# Reshaping a nanobody against a SleB domain protein

A site made largely of loops poses an awkward chemical problem. Exposed backbone needs well-placed hydrogen-bond partners, while charged side chains must trade water for something equally suitable. Here such a site, flanked by helices and strands, belongs to a cell wall hydrolase SleB domain-containing protein from Eubacteriales. The binder is a nanobody, whose three variable loops (CDR1, CDR2 and CDR3) sit on a conserved framework.

Target sequence: MSESDIRLLARLITAEARGQPYAGQVAVGAVVMNRMRSKSFPDSVRAVIYQPGQFEPVANGHINTEPTETALKAARAAAAGEDPTGGALYFFNPAKTSNAFLWRRPHKVTIGDHRFTS

Starting nanobody: QVQLQESGGGLVQAGSSLRLACAATGSISSFNFVGWYRQAPGKQRGMVAIIYSSGSLLYADSVKGRFTISRDNAKNTVYLQMNSLKPEDTATYYCHAYRQRRSKTDPPDKNYWGQGTQVTVSS

The two are predicted to dock like this:
């Protein structure tokens, strides 16, 4: 992955998981990496992140916010293959989300406030 | 065929230590990681500690400084040393091994789980 791809991943992690434990920030990065390896998703970091309707920070512009140092570290860990979720393709905060599609997906692990699912 | 067998659980007083072991059949070197996860009644399964094939370690914030994961490749075994146990650590502990697909053309990810070992910490 290029440095610009790592920084883009870190911006997504910052927007989605600021304040979450480090393992949860790695897990958000790992979801993007897992999607790249899945037949159901595009095969580059940029294409996965900018896929329409997938990440609120893309739609609202928060993706353009400078990444935190913790998110940069988490992005590098995820890019190196670290994945505490065991292959999760989705995540959501159950306190903030009523999306039926996300709620029906098989649970893999909870880290911080996020549920990570297949 | 990979099978994972946990051992070392039990009932202990707060402040005590326990050592869990996860013995694998088959080649442990084929995994991206082996780790420990736990689930208390009425809770979702959560990550406790992971050792990656690289030797990198990852811990849940709630166990940092108290728990240590380690690996003995000669015995095909991963250990969790649990010190300063608290009632909040009470859960079923599962060994989990993960093989990550490297590309869309590789076989799917494989996740292996043990049957679990109970850890109960009384105050």

None of these binders has been made or assayed, so all structures and binding effects are computed. Numbering is sequential along each chain and follows no antibody scheme. Every swap is in the binder, and each mutant is built on and compared with the running best, initially the starting nanobody.

## Mutant 1: L58A/Y98F

Leu58 in CDR2 rests against the target's Tyr22, Ala23 and Pro84, while Tyr98 in CDR3 covers the target's Gly86 and Gly87. The predicted outcome of L58A/Y98F for target engagement is a large loss.

No reliable pose emerges. Alanine offers less nonpolar surface and phenylalanine lacks a hydroxyl, but this pair cannot show which matters. The starting nanobody stays.

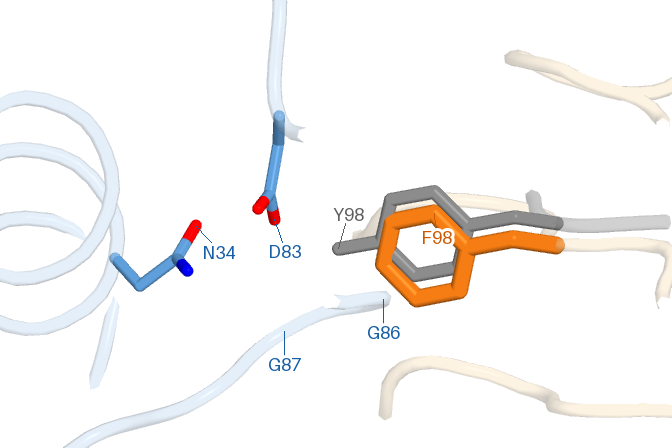
Y98F beside the target's Asn34, Asp83, Gly86 and Gly87, with the old side chain gray, the new one orange and target residues blue. Dashes in these pictures mark polar contacts in a single prediction; only those that persist from model to model count as bonds in the text.

## Mutant 2: Y98F

This swap alone removes the hydroxyl from the ring covering the target's Gly86 and Gly87. With Y98F, predicted binding weakens sharply.

Again the binder cannot be placed with confidence, so the previous loss need not have come from L58A. The hydroxyl seems to matter in this background, although the starting contacts do not show why. Tyr98 is kept.

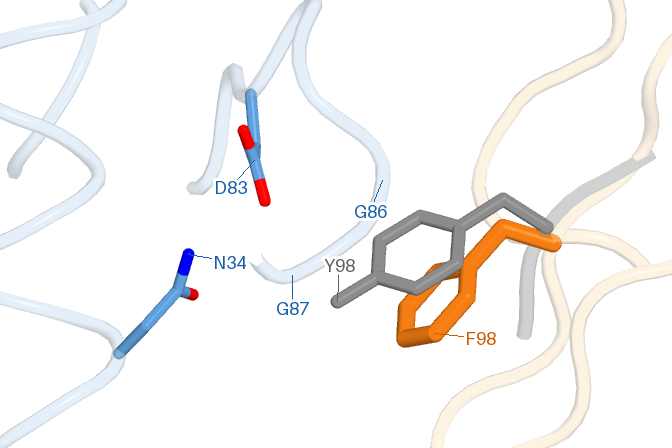
Y98F laid onto the earlier pose, near the target's Asn34, Asp83, Gly86 and Gly87.

## Mutant 3: Y52F/K104R

Tyr52 in CDR2 touches the target's Glu82 and hydrogen-bonds to its Asp83 backbone. Lys104 in CDR3 lies along the target's Arg37, Ser38, Lys39 and Asp43, bonding to the backbone of Ser38 and Phe41. The complex bearing Y52F/K104R is predicted to be tighter than with the running best.

Phe52 gives up its hydrogen bond but touches both acidic residues. Arg104 keeps the backbone bonds and adds a salt bridge to Asp43, plausibly because its broad guanidinium group can serve several partners. The binder's Ser56 also gains a hydrogen bond to the target's Glu82. Neither swap can claim sole credit, and both carry forward.

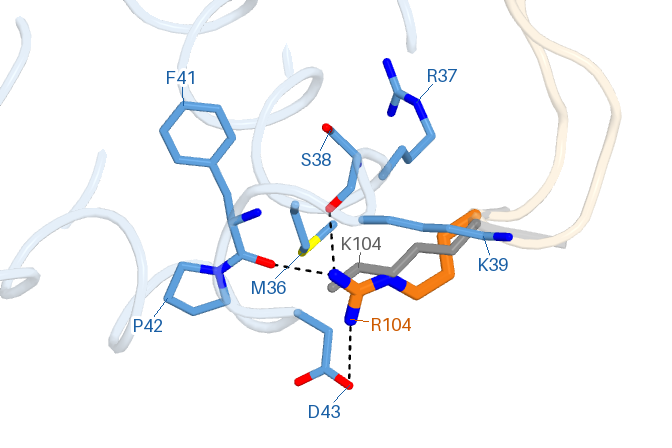
K104R beside the target's Met36 to Lys39 and Phe41 to Asp43.

## Mutant 4: S56N/R104Y

Ser56 in CDR2 bonds to the target's Glu82, while Arg104 engages the target's Asp43 and nearby backbone. The computed verdict on S56N/R104Y is greatly reduced binding.

No dependable pose is found. Tyrosine can neither form a salt bridge nor donate as many hydrogen bonds as arginine, though Asn56 may share the blame. Both swaps are dropped.

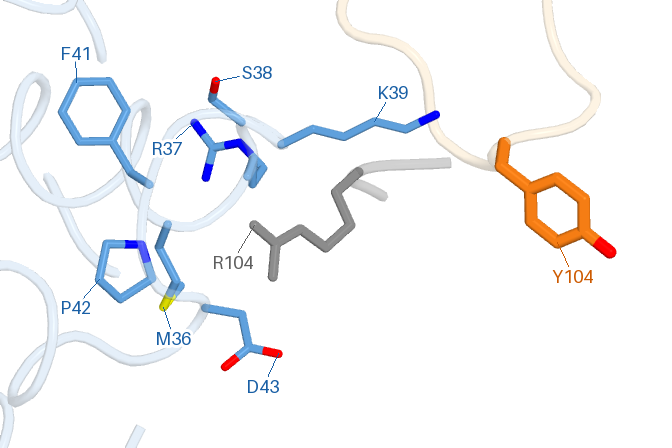
R104Y laid onto the earlier pose, near the target's Met36 to Lys39 and Phe41 to Asp43.

## Mutant 5: F33K

Phe33 in CDR1 leans on the target's Asp83, Pro84 and Gly86. Against the target, F33K is a steep predicted regression from the running best.

The binder's placement becomes uncertain. Despite the nearby aspartate, a long, charged side chain may be costly to confine against proline and glycine. Phe33 stays.

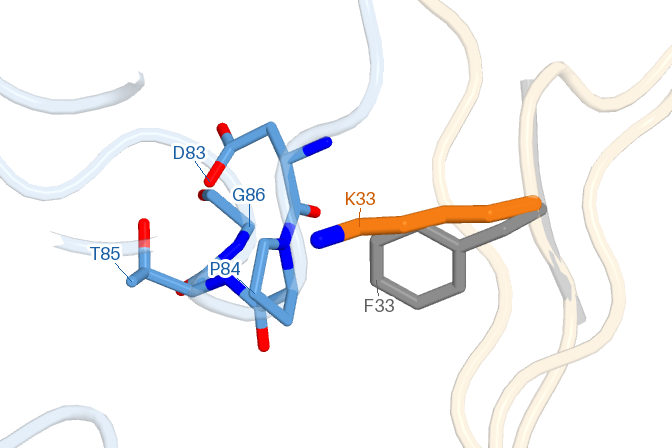
F33K laid onto the earlier pose, near the target's Asp83, Pro84, Thr85 and Gly86.

## Mutant 6: F31L

Phe31 in CDR1 has no lasting contact with the target. The binder bearing F31L is predicted to outperform the running best.

Leu31 makes no lasting contact either. Elsewhere, the binder's Gln100 gains a hydrogen bond to the target's Gly81 backbone, and its Phe33 loses touch with the target's Asp83. The effect is presumably indirect, perhaps through how the binder's loops settle. F31L carries forward.

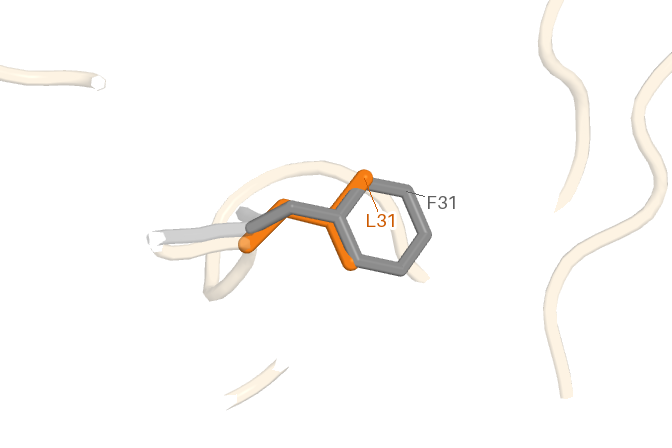
F31L, with no target residue close enough to draw.

## Mutant 7: F52P/Y98L

Phe52 sits against the target's Glu82 and Asp83, and Tyr98 against its Asp83, Gly86 and Gly87. The modelled outcome of F52P/Y98L for engagement is a heavy loss.

No convincing complex forms in the model. Two flat rings disappear together, and proline may also distort CDR2, so the causes cannot be separated. Neither swap is kept.

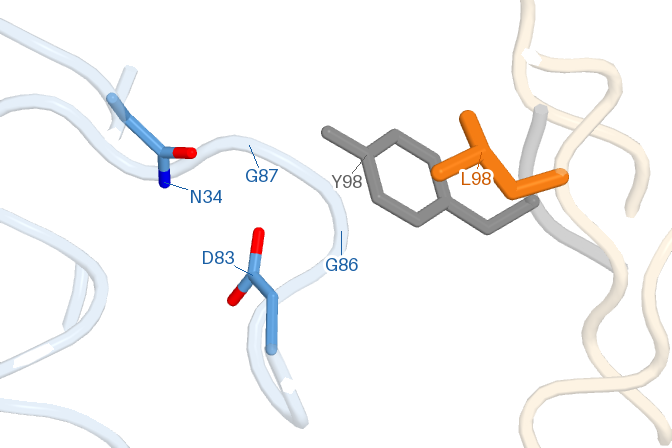
Y98L laid onto the earlier pose, near the target's Asn34, Asp83, Gly86 and Gly87.

## Mutant 8: F33W

Phe33, now touching the target's Gly86, becomes a larger aromatic residue. With F33W, computed binding weakens.

Trp33 hydrogen-bonds to the target's Asp83 backbone, but the binder's Met47 and Arg104 lose contact with the target's Ile111 and Lys39, respectively. The extra bulk may disturb the wider fit, costing more than one bond repays. The swap is dropped.

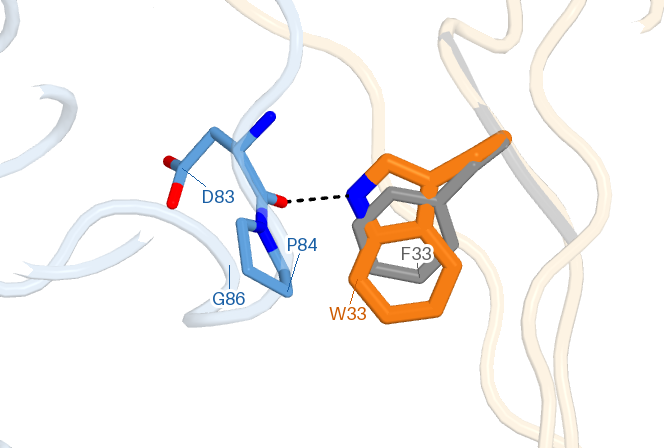
F33W beside the target's Asp83, Pro84 and Gly86.

## Mutant 9: F33S/S56R

Phe33 touches the target's Gly86, and Ser56 hydrogen-bonds to the target's Glu82. The complex bearing F33S/S56R is expected to be much tighter than with the running best.

Arg56 lies along Glu82 and forms a salt bridge with it, while Ser33 makes no persistent contact. The binder's Gln44 lets go of the target's Arg115. Charge pairing is an attractive explanation, but a small residue at 33 may also ease the fit, and neither swap is tried alone. Both carry forward.

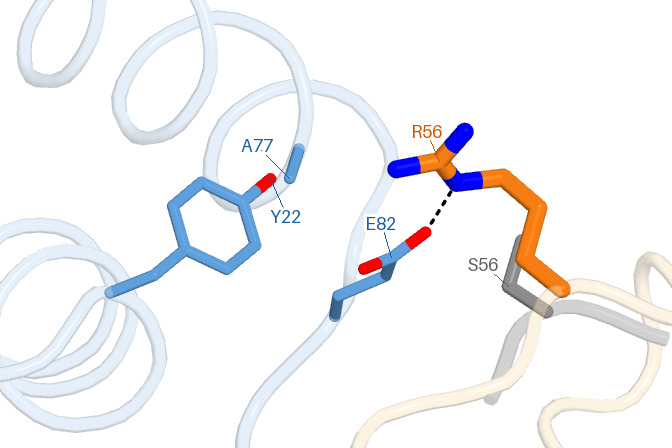
S56R beside the target's Tyr22, Ala77 and Glu82.

## Mutant 10: H96F/N111K

In CDR3, His96 only grazes the target's Gly86, while Asn111 touches that glycine and bonds to its backbone. The predicted verdict on H96F/N111K is much reduced binding.

Phe96 settles against Gly86, but Lys111 loses the backbone bond and puts positive charge near the target's Lys108. The binder's Tyr98 also loses hydrogen bonds, present in the running best, to the target's Asp83 and Gly87. Repulsion and broken bonds probably outweigh the contacts gained. The pair is discarded.

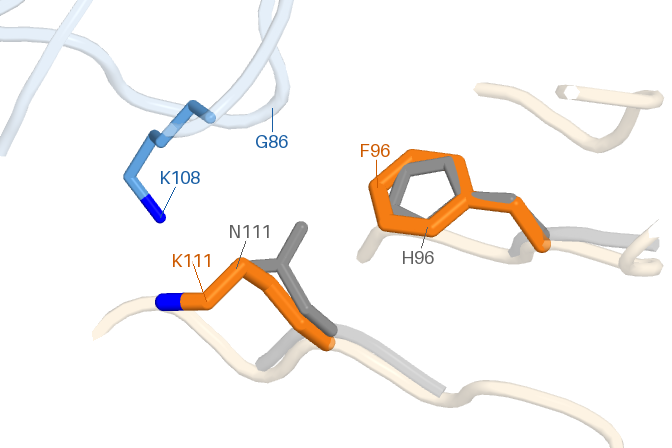
N111K and H96F beside the target's Gly86 and Lys108.

## Mutant 11: R56H/L58K

Arg56 pairs with the target's Glu82, and Leu58 covers the target's Tyr22, Ala23 and Pro84. As modelled, R56H/L58K marks a severe regression from the running best.

No trustworthy pose results. Histidine is shorter than arginine and mostly neutral, while lysine brings charge to a largely nonpolar patch. Either could be responsible, and neither is kept.

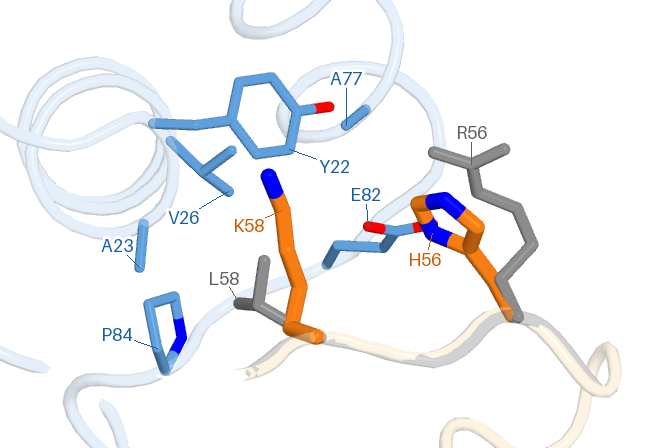
L58K and R56H laid onto the earlier pose, near the target's Tyr22, Ala23, Val26, Ala77, Glu82 and Pro84.

## Mutant 12: R101P

Arg101 in CDR3 rests against the target's Arg37. The binder bearing R101P is predicted to perform about like the running best.

Pro101 hydrogen-bonds to Arg37 through its own backbone, while Tyr98 loses its bond to the target's Asp83. Gains and losses may balance, and the long side chain at 101 appears dispensable. The running best stands.

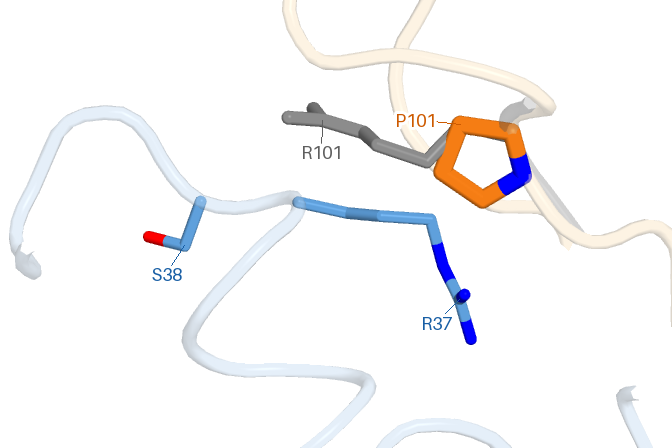
R101P beside the target's Arg37 and Ser38.

## Mutant 13: R56Q/L58S

Arg56, the partner of the target's Glu82, becomes neutral, and Leu58, over the target's Tyr22, Ala23 and Pro84, becomes small and polar. The computed outcome of R56Q/L58S for engagement is a large loss.

The pose shifts. Gln56 meets the target's Tyr22 and Lys73, Ser58 bonds to the target's Ala23 backbone, and Tyr98 loses both its hydrogen bonds. The new contacts apparently cannot replace the salt bridge and nonpolar packing. Both swaps are dropped.

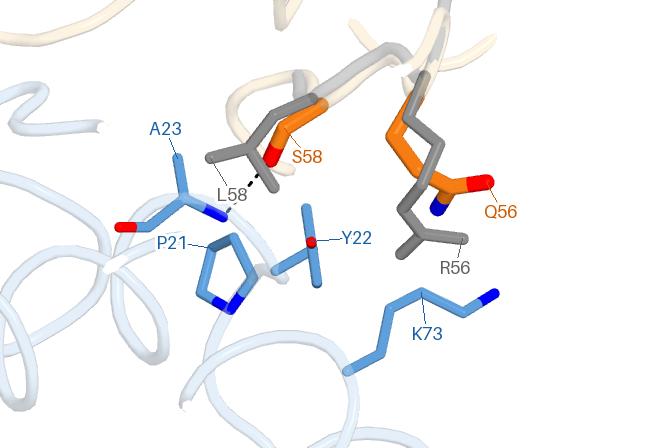
L58S and R56Q, with the old binder laid onto the new pose, near the target's Pro21, Tyr22, Ala23 and Lys73.

## Mutant 14: S54E/R104Y

Ser54 in CDR2 brushes the target's Glu82, while Arg104 now bonds to the backbone of the target's Met36, Ser38 and Phe41. With S54E/R104Y, predicted binding weakens greatly.

The model yields no credible pose. Tyr104 has now appeared in two large losses, which casts suspicion on it, though Glu54 could also repel Glu82. Neither carries forward.

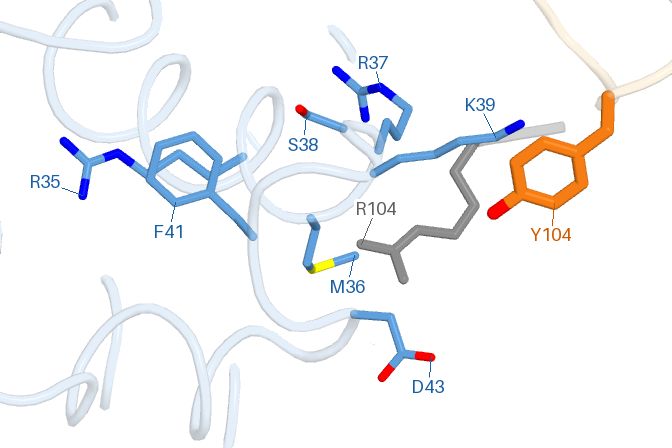
R104Y laid onto the earlier pose, near the target's Arg35 to Lys39, Phe41 and Asp43.

## Mutant 15: F52Y/H96N

Phe52 touches the target's Glu82, and His96 just reaches the target's Gly86. In the prediction, the complex bearing F52Y/H96N is little different from that of the running best.

Tyr52 restores the hydrogen bond to the target's Asp83 backbone, and Asn96 has no steady partner. Unless the effects cancel, either ring suits position 52 and His96 contributes little. The running best is unchanged.

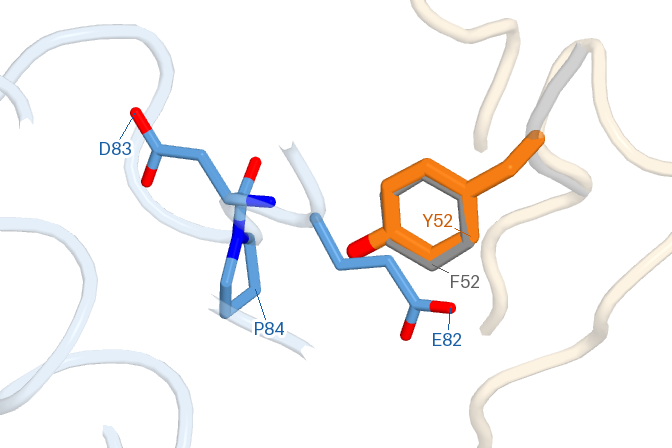
F52Y beside the target's Glu82, Asp83 and Pro84.

## Mutant 16: Y98F/R102L

Tyr98 covers the target's Asp83, Gly86 and Gly87, bonding to the Asp83 side chain and Gly87 backbone. Arg102 in CDR3 skims the target's Arg37. The modelled verdict on Y98F/R102L is essentially unchanged binding.

Phe98 loses both bonds but still touches Asp83 and Gly86, and Leu102 remains peripheral. Y98F was very costly in the starting nanobody, so the swaps accumulated since may cushion it, or R102L may compensate. The pair is not adopted.

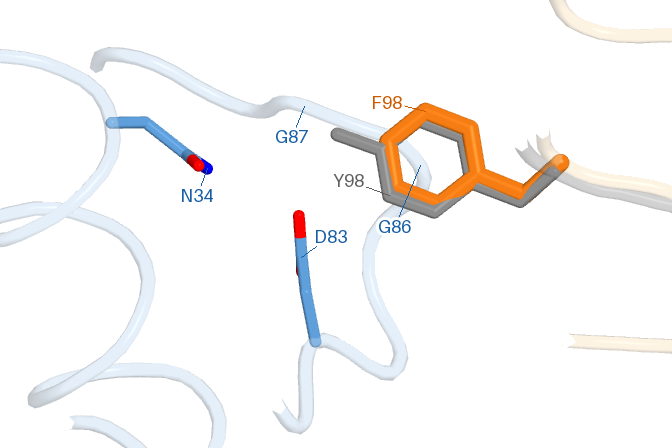
Y98F beside the target's Asn34, Asp83, Gly86 and Gly87.

## The overall best design

The overall best is mutant 9, carrying F31L/F33S/Y52F/S56R/K104R. It has a confidently modelled interface and is predicted to bind far better than the start.

Final nanobody: QVQLQESGGGLVQAGSSLRLACAATGSISSLNSVGWYRQAPGKQRGMVAIIFSSGRLLYADSVKGRFTISRDNAKNTVYLQMNSLKPEDTATYYCHAYRQRRSRTDPPDKNYWGQGTQVTVSS

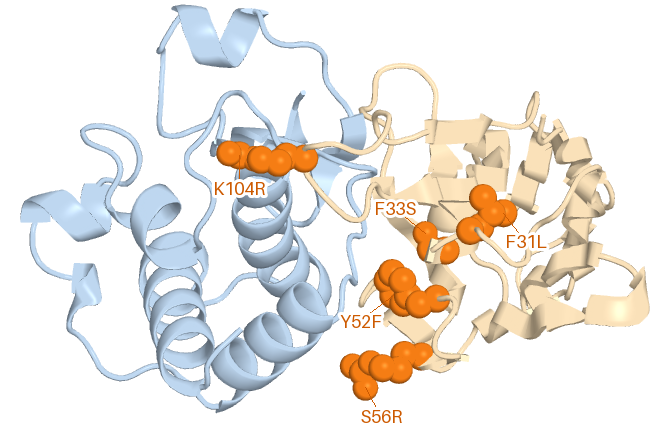
The whole final complex, with the target pale blue, the binder pale orange and side chains that differ from the start as orange spheres.

## What this target wants

The predictions favor a binder that wraps the target's loop from Gly81 to Gly87. They point to arginine at binder position 56 opposite Glu82, aromatic rings at 52 and 98, and Asn111 bonding to the Gly86 backbone. Tyrosine is the safer choice at 98, although the need for its hydroxyl depends on context. The binder's Ile50 and Leu58 supply nonpolar cover for the target's Pro84.

On one flank, the models favor the binder's Arg104 as a donor to the backbone of the target's Met36, Ser38 and Phe41. On the other, framework residues Tyr37, Gln44, Arg45 and Met47 meet the target's stretch from His107 to Ile111, though none was varied. In CDR1, leucine is favored at 31, as is serine at 33 when accompanied by Arg56.

The predictions disfavor lysine or tryptophan at binder position 33. On the weaker evidence of paired swaps, they also argue against tyrosine at 104, small or charged residues at 58, and positive charge at 111 near the target's Lys108.